An arginine in an exposed loop marks this site on an HTH arsR-type domain-containing protein. The starting antibody fragment makes backbone hydrogen bonds with it and spreads onto the neighboring helices.

Target sequence: MAKATVLPERQRGVCCPPRLLLPAAKVDDLAELLKAIADPTRLQMVLALREASEPVCVCDFTAAFELSQPTVSHHMGKLREAGLVEASRRGIWTYYRLRRDLPAPVRRLIASLG

Starting design: VH: QVQLVQSGAEVKKPGASVKVSCKAFGYTFTDFGIHWVRQAPGQGLEWVGWIDPLDGDTNYAQKFQGRVTMTRDTSISTAYMELSRLRSDDTAVYYCARPHLYTGTLAIWGQGTMVTVSS VL: DIQMTQSPSSVSASVGDRVTIACRASESISSMLNWYQQRPGKAPQLLIYAASNLESGVPSRFSGSGSGTDFTLTINSLQPEDFATYYCQQYVVIRRTFGGGTKLEIK

The two are predicted to dock like this:
Amino acid sequence: MAKATVLPERQRGVCCPPRLLLPAAKVDDLAELLKAIADPTRLQMVLALREASEPVCVCDFTAAFELSQPTVSHHMGKLREAGLVEASRRGIWTYYRLRRDLPAPVRRLIASLG
Amino acid sequence: QVQLVQSGAEVKKPGASVKVSCKAFGYTFTDFGIHWVRQAPGQGLEWVGWIDPLDGDTNYAQKFQGRVTMTRDTSISTAYMELSRLRSDDTAVYYCARPHLYTGTLAIWGQGTMVTVSS
Amino acid sequence: DIQMTQSPSSVSASVGDRVTIACRASESISSMLNWYQQRPGKAPQLLIYAASNLESGVPSRFSGSGSGTDFTLTINSLQPEDFATYYCQQYVVIRRTFGGGTKLEIK
Repeated sequence: MAKATVLPERQRGVCCPPRLLLPAAKVDDLAELLKAIADPTRLQMVLALREASEPVCVCDFTAAFELSQPTVSHHMGKLREAGLVEASRRGIWTYYRLRRDLPAPVRRLIASLG
Repeated sequence: QVQLVQSGAEVKKPGASVKVSCKAFGYTFTDFGIHWVRQAPGQGLEWVGWIDPLDGDTNYAQKFQGRVTMTRDTSISTAYMELSRLRSDDTAVYYCARPHLYTGTLAIWGQGTMVTVSS
Repeated sequence: DIQMTQSPSSVSASVGDRVTIACRASESISSMLNWYQQRPGKAPQLLIYAASNLESGVPSRFSGSGSGTDFTLTINSLQPEDFATYYCQQYVVIRRTFGGGTKLEIK
């Protein structure tokens, strides 16, 4: 059977689990990042920030998504907590952008979306 | 393994400049930003700035703006911090550090470079 | 800049003691707070990230708690190797800021 793989006979109660690539804590860290962007509204916000050449004002998000300012701030708060965005103030206005210090693996993940 | 190795101790006079190097090993240098943190003798940690090795983008703490320049040479996986117009209160150990893979926390630190500024 | 205030600045304790160190941010940083340990003559080492998560290899006698502006590092049953200086640090923005440090000394 040249190309066929013959699986070894299994012993009842003996398991051969696959090798786990990441420690559990690192898996949890990645999972929390992914959960932050899994929401349709937050995903669109991340894509908008990815494509923007300048920080985006809260008011532009309220207009684009037809959401209240509290709702936009809630979503941006989730993204900020996940370490994806940073906020800045210019006068009375709040602006958001993707953090410039994201590790390249995270940037590649975001680049691969949509 | 993943490691940051810094250049050796420096002794400088006030008004001079110093350039500290930080060579990266065991990972793709352009994948992670490099932060610089200093510590004066007997004092706490103070953030100096950051550089993205991919494109050379930087951000400096306000107190160092105009005196610090961070650069890199991607061909030798090395980041640099240059501090000009040195004063005696710039005497410190200068560390480079790299963030964690997913969290952006400073997990990998160089051994530190002592810079002494004395007249 | 976000100010980080750490207390106490120093504490004397014995092996086996429990020690609590406080850190306060000048504005909400959610849970984006690190704790570092620095032994004399050595570079800082990450202990805790995201306020409560132990870095790989850090003993379970270390724990962190808090969110928003008030954070606590607790060390249960101190060991000889725990006598060091501890720093909190926010990472909610690229411009990191550290607390002033807490030196933990043998009584």

Every structure and change in binding here is a computer prediction, with nothing measured at the bench. Each variant is compared with the template, the best design so far. Numbering is sequential along each chain, and residues given without a chain name belong to the target.

What happens with heavy-chain D31A+D52E? The pair is predicted to be harmless, and the template stays. Heavy-chain A31 gives up the aspartate's salt bridge to R108 and its packing against A104 and P105, but keeps the backbone hydrogen bond to A104. Heavy-chain E52 still pairs with R107. The R108 bridge therefore looks dispensable.

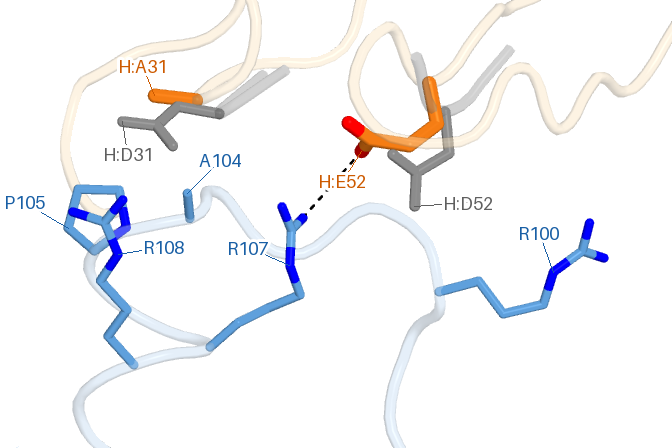
Heavy-chain D31A+D52E near A104, P105, R107 and R108, with old side chains gray, new ones orange and target residues blue. Throughout, dashed lines are the polar contacts of just the one model drawn; the description keeps to bonds found in a majority of the models.

Does heavy-chain T103S matter? The predicted effect is neutral. Threonine only grazes D29, and serine only grazes P103, so little seems at stake. Some packing against R80 and R100 disappears elsewhere without evident cost.

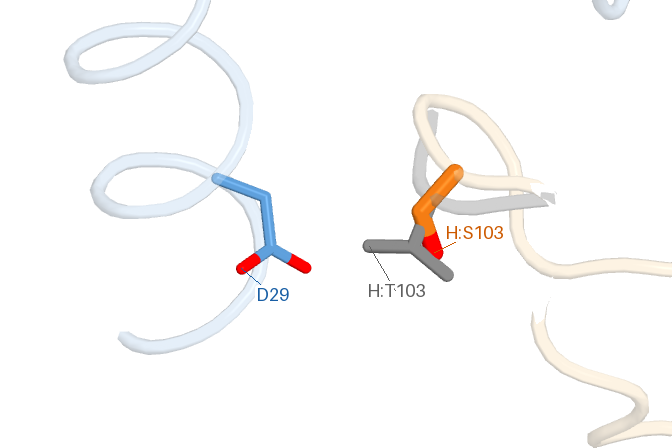
Heavy-chain T103S beside D29.

How does heavy-chain D31Y fare? It is predicted to impair binding. The aspartate meets A104, P105 and R108, whereas the tyrosine cannot be placed reliably, leaving no new contacts to interpret. Since alanine is tolerated here, bulk is a likelier problem than lost charge.

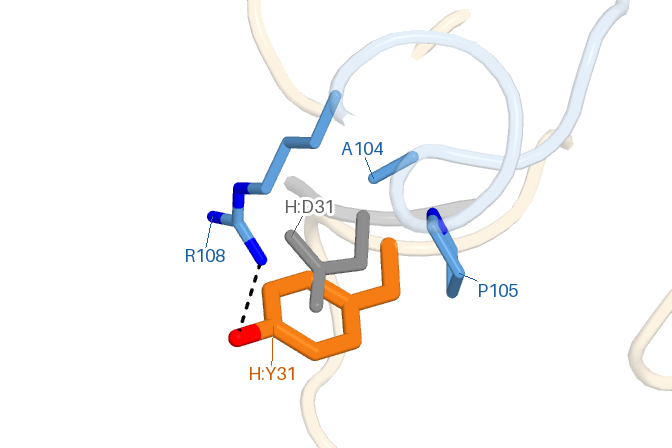
Heavy-chain D31Y with A104, P105 and R108.

What about heavy-chain G104L, in CDR-H3? It is predicted to stabilize the complex greatly, and becomes the template. Glycine has no lasting contact with the target, while leucine lies against G83, R99 and P103. Heavy-chain L101 also gains contact with P103, and light-chain V93 a backbone hydrogen bond to R99. The leucine probably fills vacant space between target loops, burying nonpolar surface.

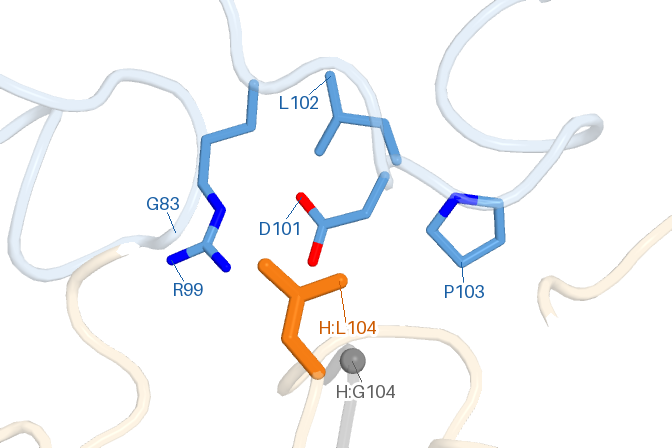
Heavy-chain G104L among G83, R99, D101, L102 and P103.

And if that position changes again, with heavy-chain L104Y? This variant comes out far behind in the prediction. Tyrosine still reaches G83 and P103 but trades R99 for L102, and the light chain loses contacts with E81, E86 and R99. The long, rigid ring may fit badly enough to displace the neighboring loops. Leucine stays.

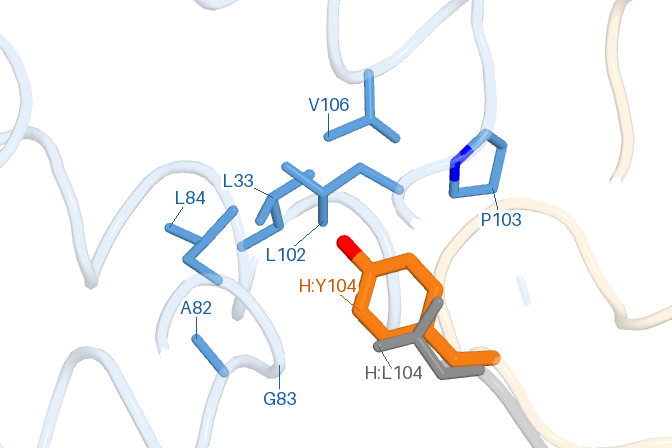
Heavy-chain L104Y with G83, L102, P103 and nearby target residues.

What does light-chain M32L+N53K do? It is predicted to improve binding, and both mutations enter the template. In CDR-L1, methionine's packing on E81 gives way to leucine's glancing contact with R80, E81 and G83. In CDR-L2, a disengaged asparagine becomes a lysine that forms salt bridges with the target's D29 and E32. Matching that acidic patch is a plausible explanation, but neither mutation is tested alone.

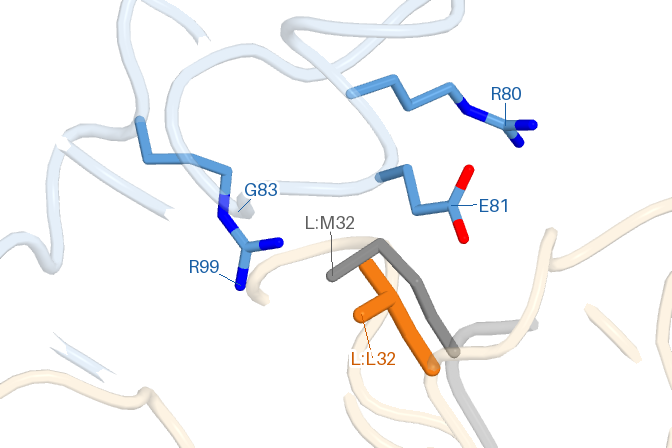
Light-chain M32L near R80, E81, G83 and R99.

How does the interface take heavy-chain D52Y, in CDR-H2? Predicted binding is about unchanged, so the aspartate stays. Its salt bridge with R107 is replaced by tyrosine packing against the same arginine. Aromatic rings can lie favorably against arginine, so one interaction may compensate for the other.

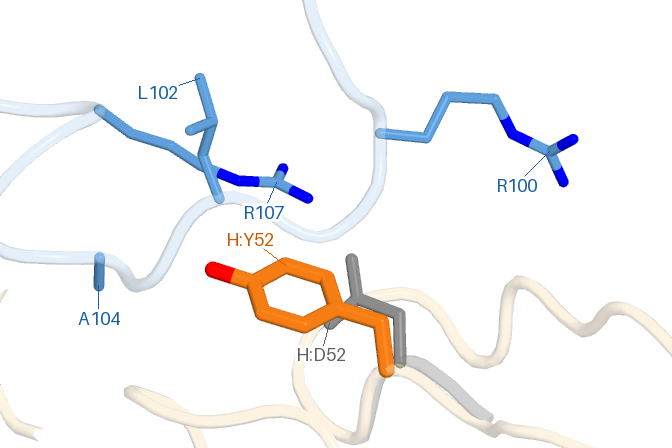
Heavy-chain D52Y with R100, L102, A104 and R107.

What follows from light-chain V92A, in CDR-L3? The mutation is predicted to be harmless. Alanine loses valine's contact with R80 but keeps the backbone hydrogen bond to R99, which needs no particular side chain. Light-chain L32 now rests against R80, perhaps covering the loss.

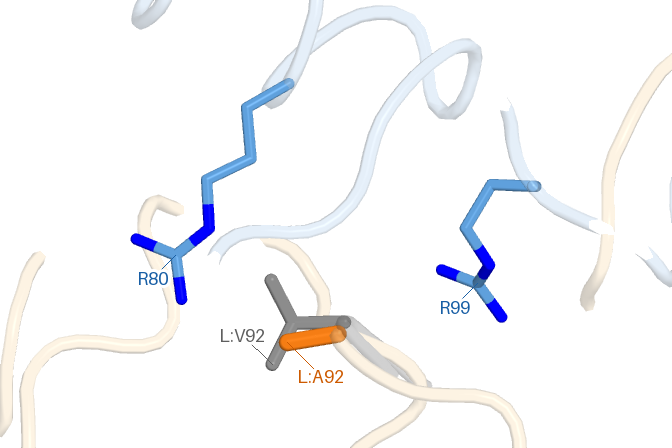
Light-chain V92A beside R80 and R99.

And its neighbor, light-chain V93D? It comes out level in the prediction. Valine's packing against E86 is exchanged for a backbone hydrogen bond to R99, while contacts elsewhere are gained at D29 and lost at E81 and R100. The new carboxylate finds no salt bridge, and the template keeps valine.

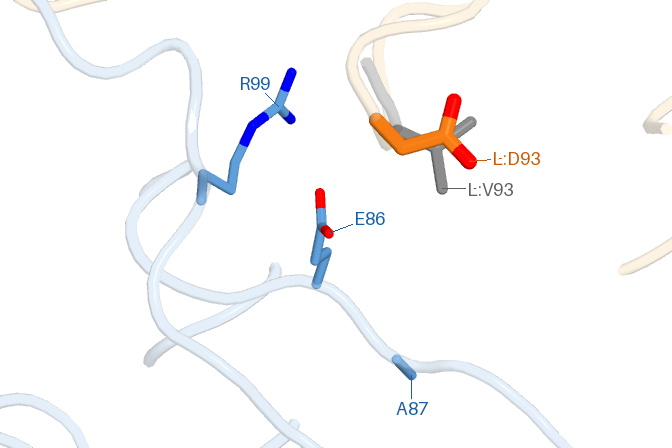
Light-chain V93D with E86, A87 and R99.

Where does heavy-chain T103N land? It comes out ahead in the prediction and is carried forward. Threonine in this template packs against D29, whereas asparagine hydrogen bonds to it, as an amide readily does with a carboxylate. Heavy-chain Y102 also gains contact with D29 and V106, while light-chain K53 loses its bridge to D29. The benefit may come from this whole local rearrangement.

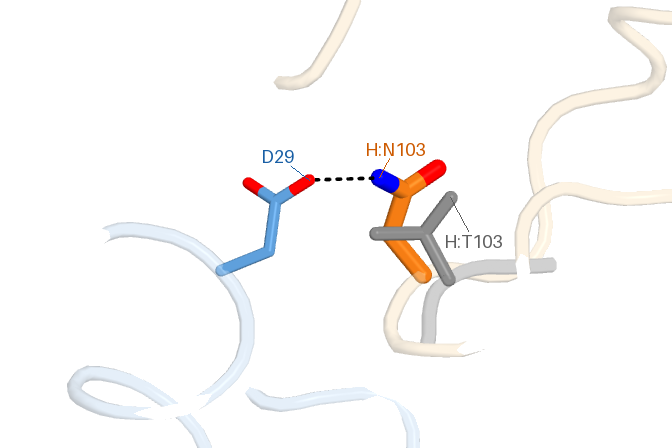
Heavy-chain T103N next to D29.

What is the effect of heavy-chain L101P? It is predicted to destabilize the complex. Leucine lies against P105, while proline contacts K26 instead, and heavy-chain Y102 loses V106. Proline restricts the backbone and may bend CDR-H3 into a less suitable shape.

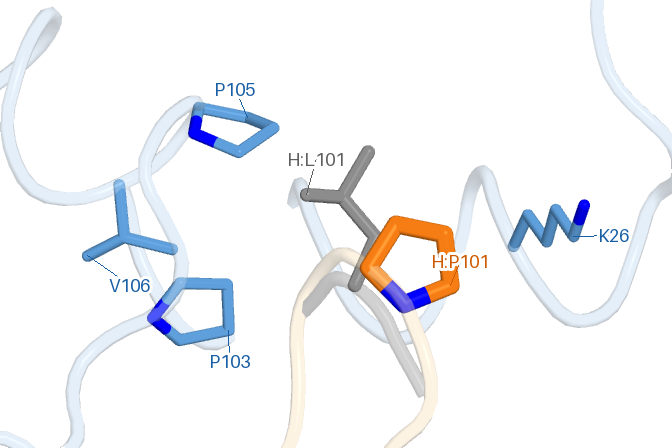
Heavy-chain L101P with K26, P103, P105 and V106.

How about heavy-chain Y102L+N103P? The predicted effect is negative. Leucine keeps the tyrosine's contacts with D29, L30 and V106 and adds L33, but proline merely brushes D29, where asparagine makes a hydrogen bond. Heavy-chain L104 also shifts from G83 and D101 toward P103. A distorted loop could explain this, although the blame cannot be divided between the mutations.

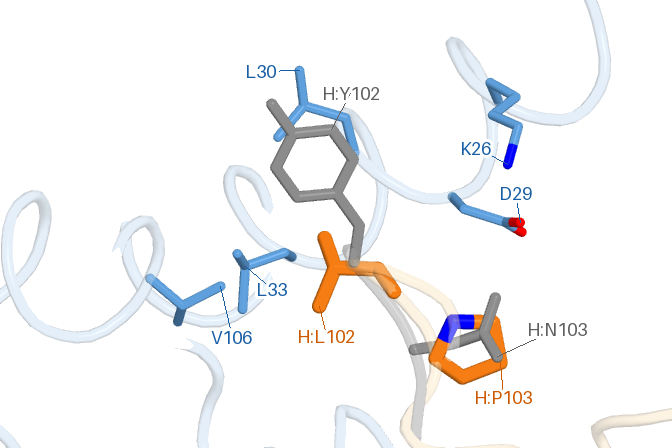
Heavy-chain Y102L+N103P near K26, D29, L30, L33 and V106.

What comes of heavy-chain Y102M+L104Y? The pair is predicted to be very harmful. Methionine retains D29, L30 and V106 and adds L33. The new tyrosine hydrogen bonds to the backbone of G83 but lacks leucine's contacts with R99 and D101. Given its large predicted cost alone in an earlier template, heavy-chain L104Y is the likely cause, despite the added hydrogen bond.

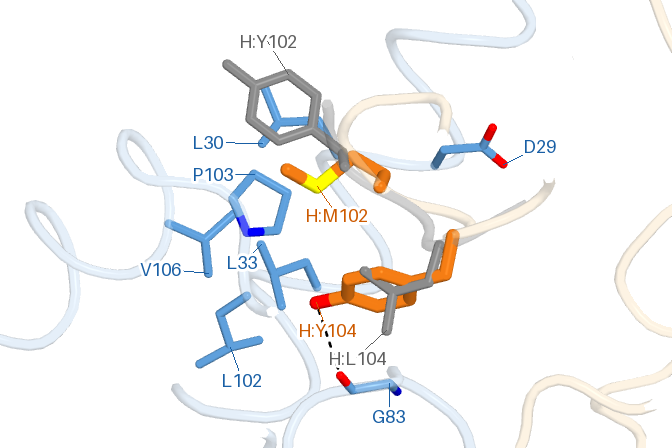
Heavy-chain Y102M+L104Y with D29, L30, L33, G83, L102, P103 and V106.

Does light-chain S28W, in CDR-L1, shift the balance? The prediction hardly moves. Both residues hydrogen bond to R80 through the backbone, and the large ring adds no contact of its own. Light-chain S30 loses its hydrogen bond to R80, apparently at little cost.

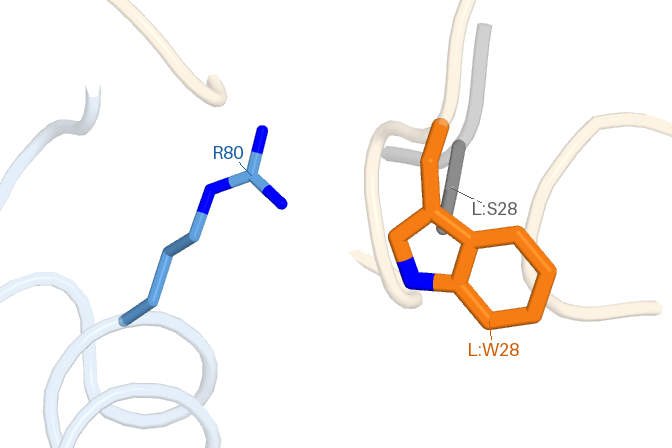
Light-chain S28W beside R80.

What happens with heavy-chain F32S + light-chain I94L? Together they are predicted to be harmless. Serine abandons the phenylalanine's contact with P103, though heavy-chain L104 picks up that proline and may compensate. The light-chain leucine behaves like the isoleucine, with a backbone hydrogen bond to E86 and packing against D101.

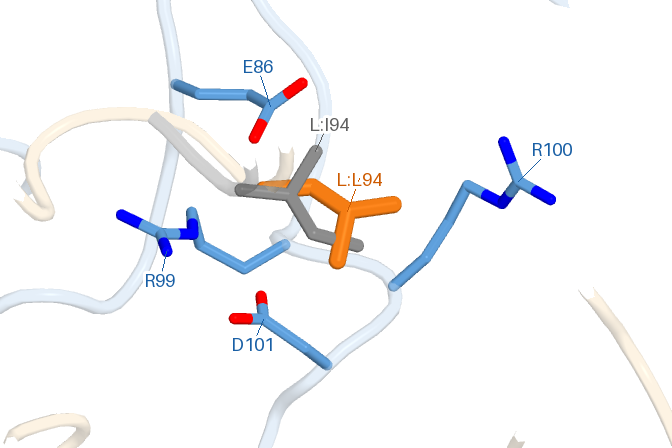
Light-chain I94L among E86, R99, R100 and D101.

What of a framework mutation, light-chain Y49L? Its predicted effect is neutral. Tyrosine both hydrogen bonds to D29 and packs against it, whereas leucine makes no consistent contact. Light-chain K53 regains its salt bridge to D29, suggesting that this aspartate can swap partners.

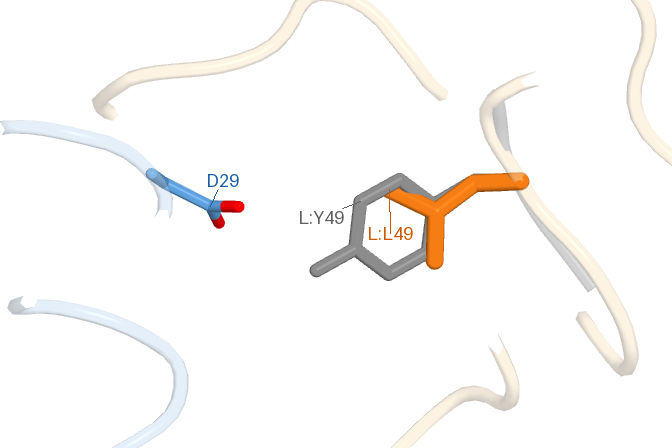
Light-chain Y49L next to D29.

How does heavy-chain L54Q compare? It ties with the template in the prediction. Leucine only skims R107, while glutamine hydrogen bonds to it, and heavy-chain L104 loses contact with G83. The new bond may do little more than replace bonds to water.

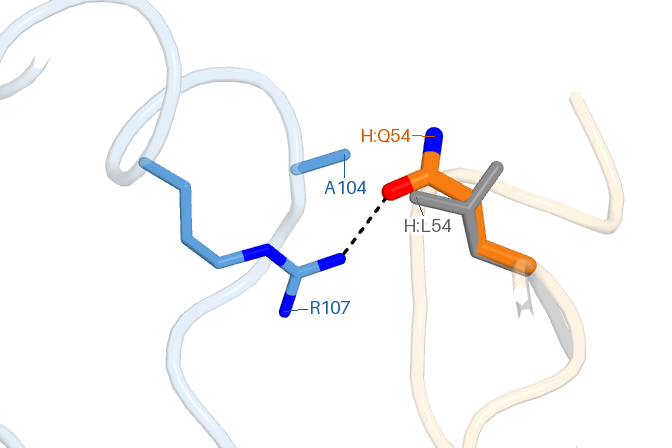
Heavy-chain L54Q with A104 and R107.

What does heavy-chain N103G + light-chain V93I bring? Predicted binding stays about the same, and the template is kept. Glycine loses the hydrogen bond to D29 and only grazes P103, while isoleucine preserves valine's contacts with E86 and R99. Light-chain K53 again takes up D29, so the asparagine's bond seems replaceable in this setting.

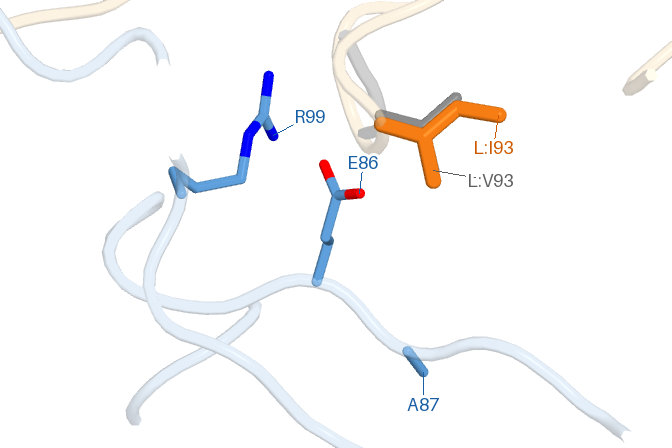
Light-chain V93I near E86, A87 and R99.

The best design overall carries heavy-chain T103N+G104L and light-chain M32L+N53K. It comes out far ahead of the start in the prediction, with a confidently modelled interface.

Final design: VH: QVQLVQSGAEVKKPGASVKVSCKAFGYTFTDFGIHWVRQAPGQGLEWVGWIDPLDGDTNYAQKFQGRVTMTRDTSISTAYMELSRLRSDDTAVYYCARPHLYNLTLAIWGQGTMVTVSS VL: DIQMTQSPSSVSASVGDRVTIACRASESISSLLNWYQQRPGKAPQLLIYAASKLESGVPSRFSGSGSGTDFTLTINSLQPEDFATYYCQQYVVIRRTFGGGTKLEIK

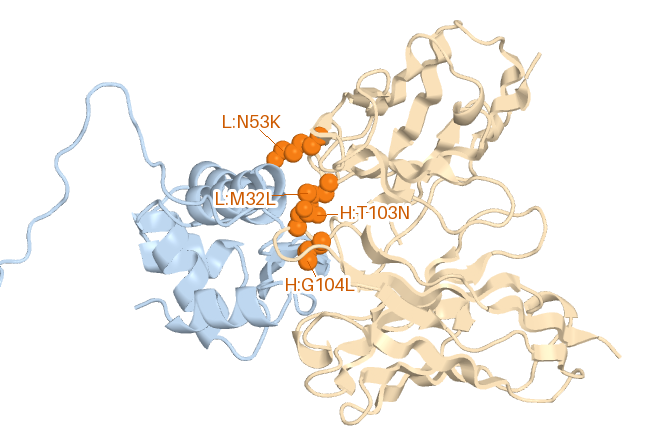
The whole final complex, with the target pale blue, the binder pale orange and the side chains that differ from the start as orange spheres.

So what does this target want from a binder? Above all, the predictions favor leucine at heavy-chain 104, a medium-sized aliphatic side chain set against G83 and the R99 loop. They also favor hydrogen bond donors or positive charge facing D29. Heavy-chain N103, light-chain Y49 and light-chain K53 appear to share that role, although the lysine's bridge is absent from the final model. Heavy-chain L101 and Y102 supply nonpolar surface for P105, L30 and V106.

Around this core, light-chain positions 91 to 94 hold R99 and E86 through backbone hydrogen bonds and accept several side chains. Heavy-chain D31, D52 and D57 meet R108, R107 and R100, and light-chain R96 meets D101, though the first two bridges look replaceable. The predictions argue against tyrosine at heavy-chain 104 or 31, a return to glycine at heavy-chain 104, and proline at heavy-chain 101 and possibly 103.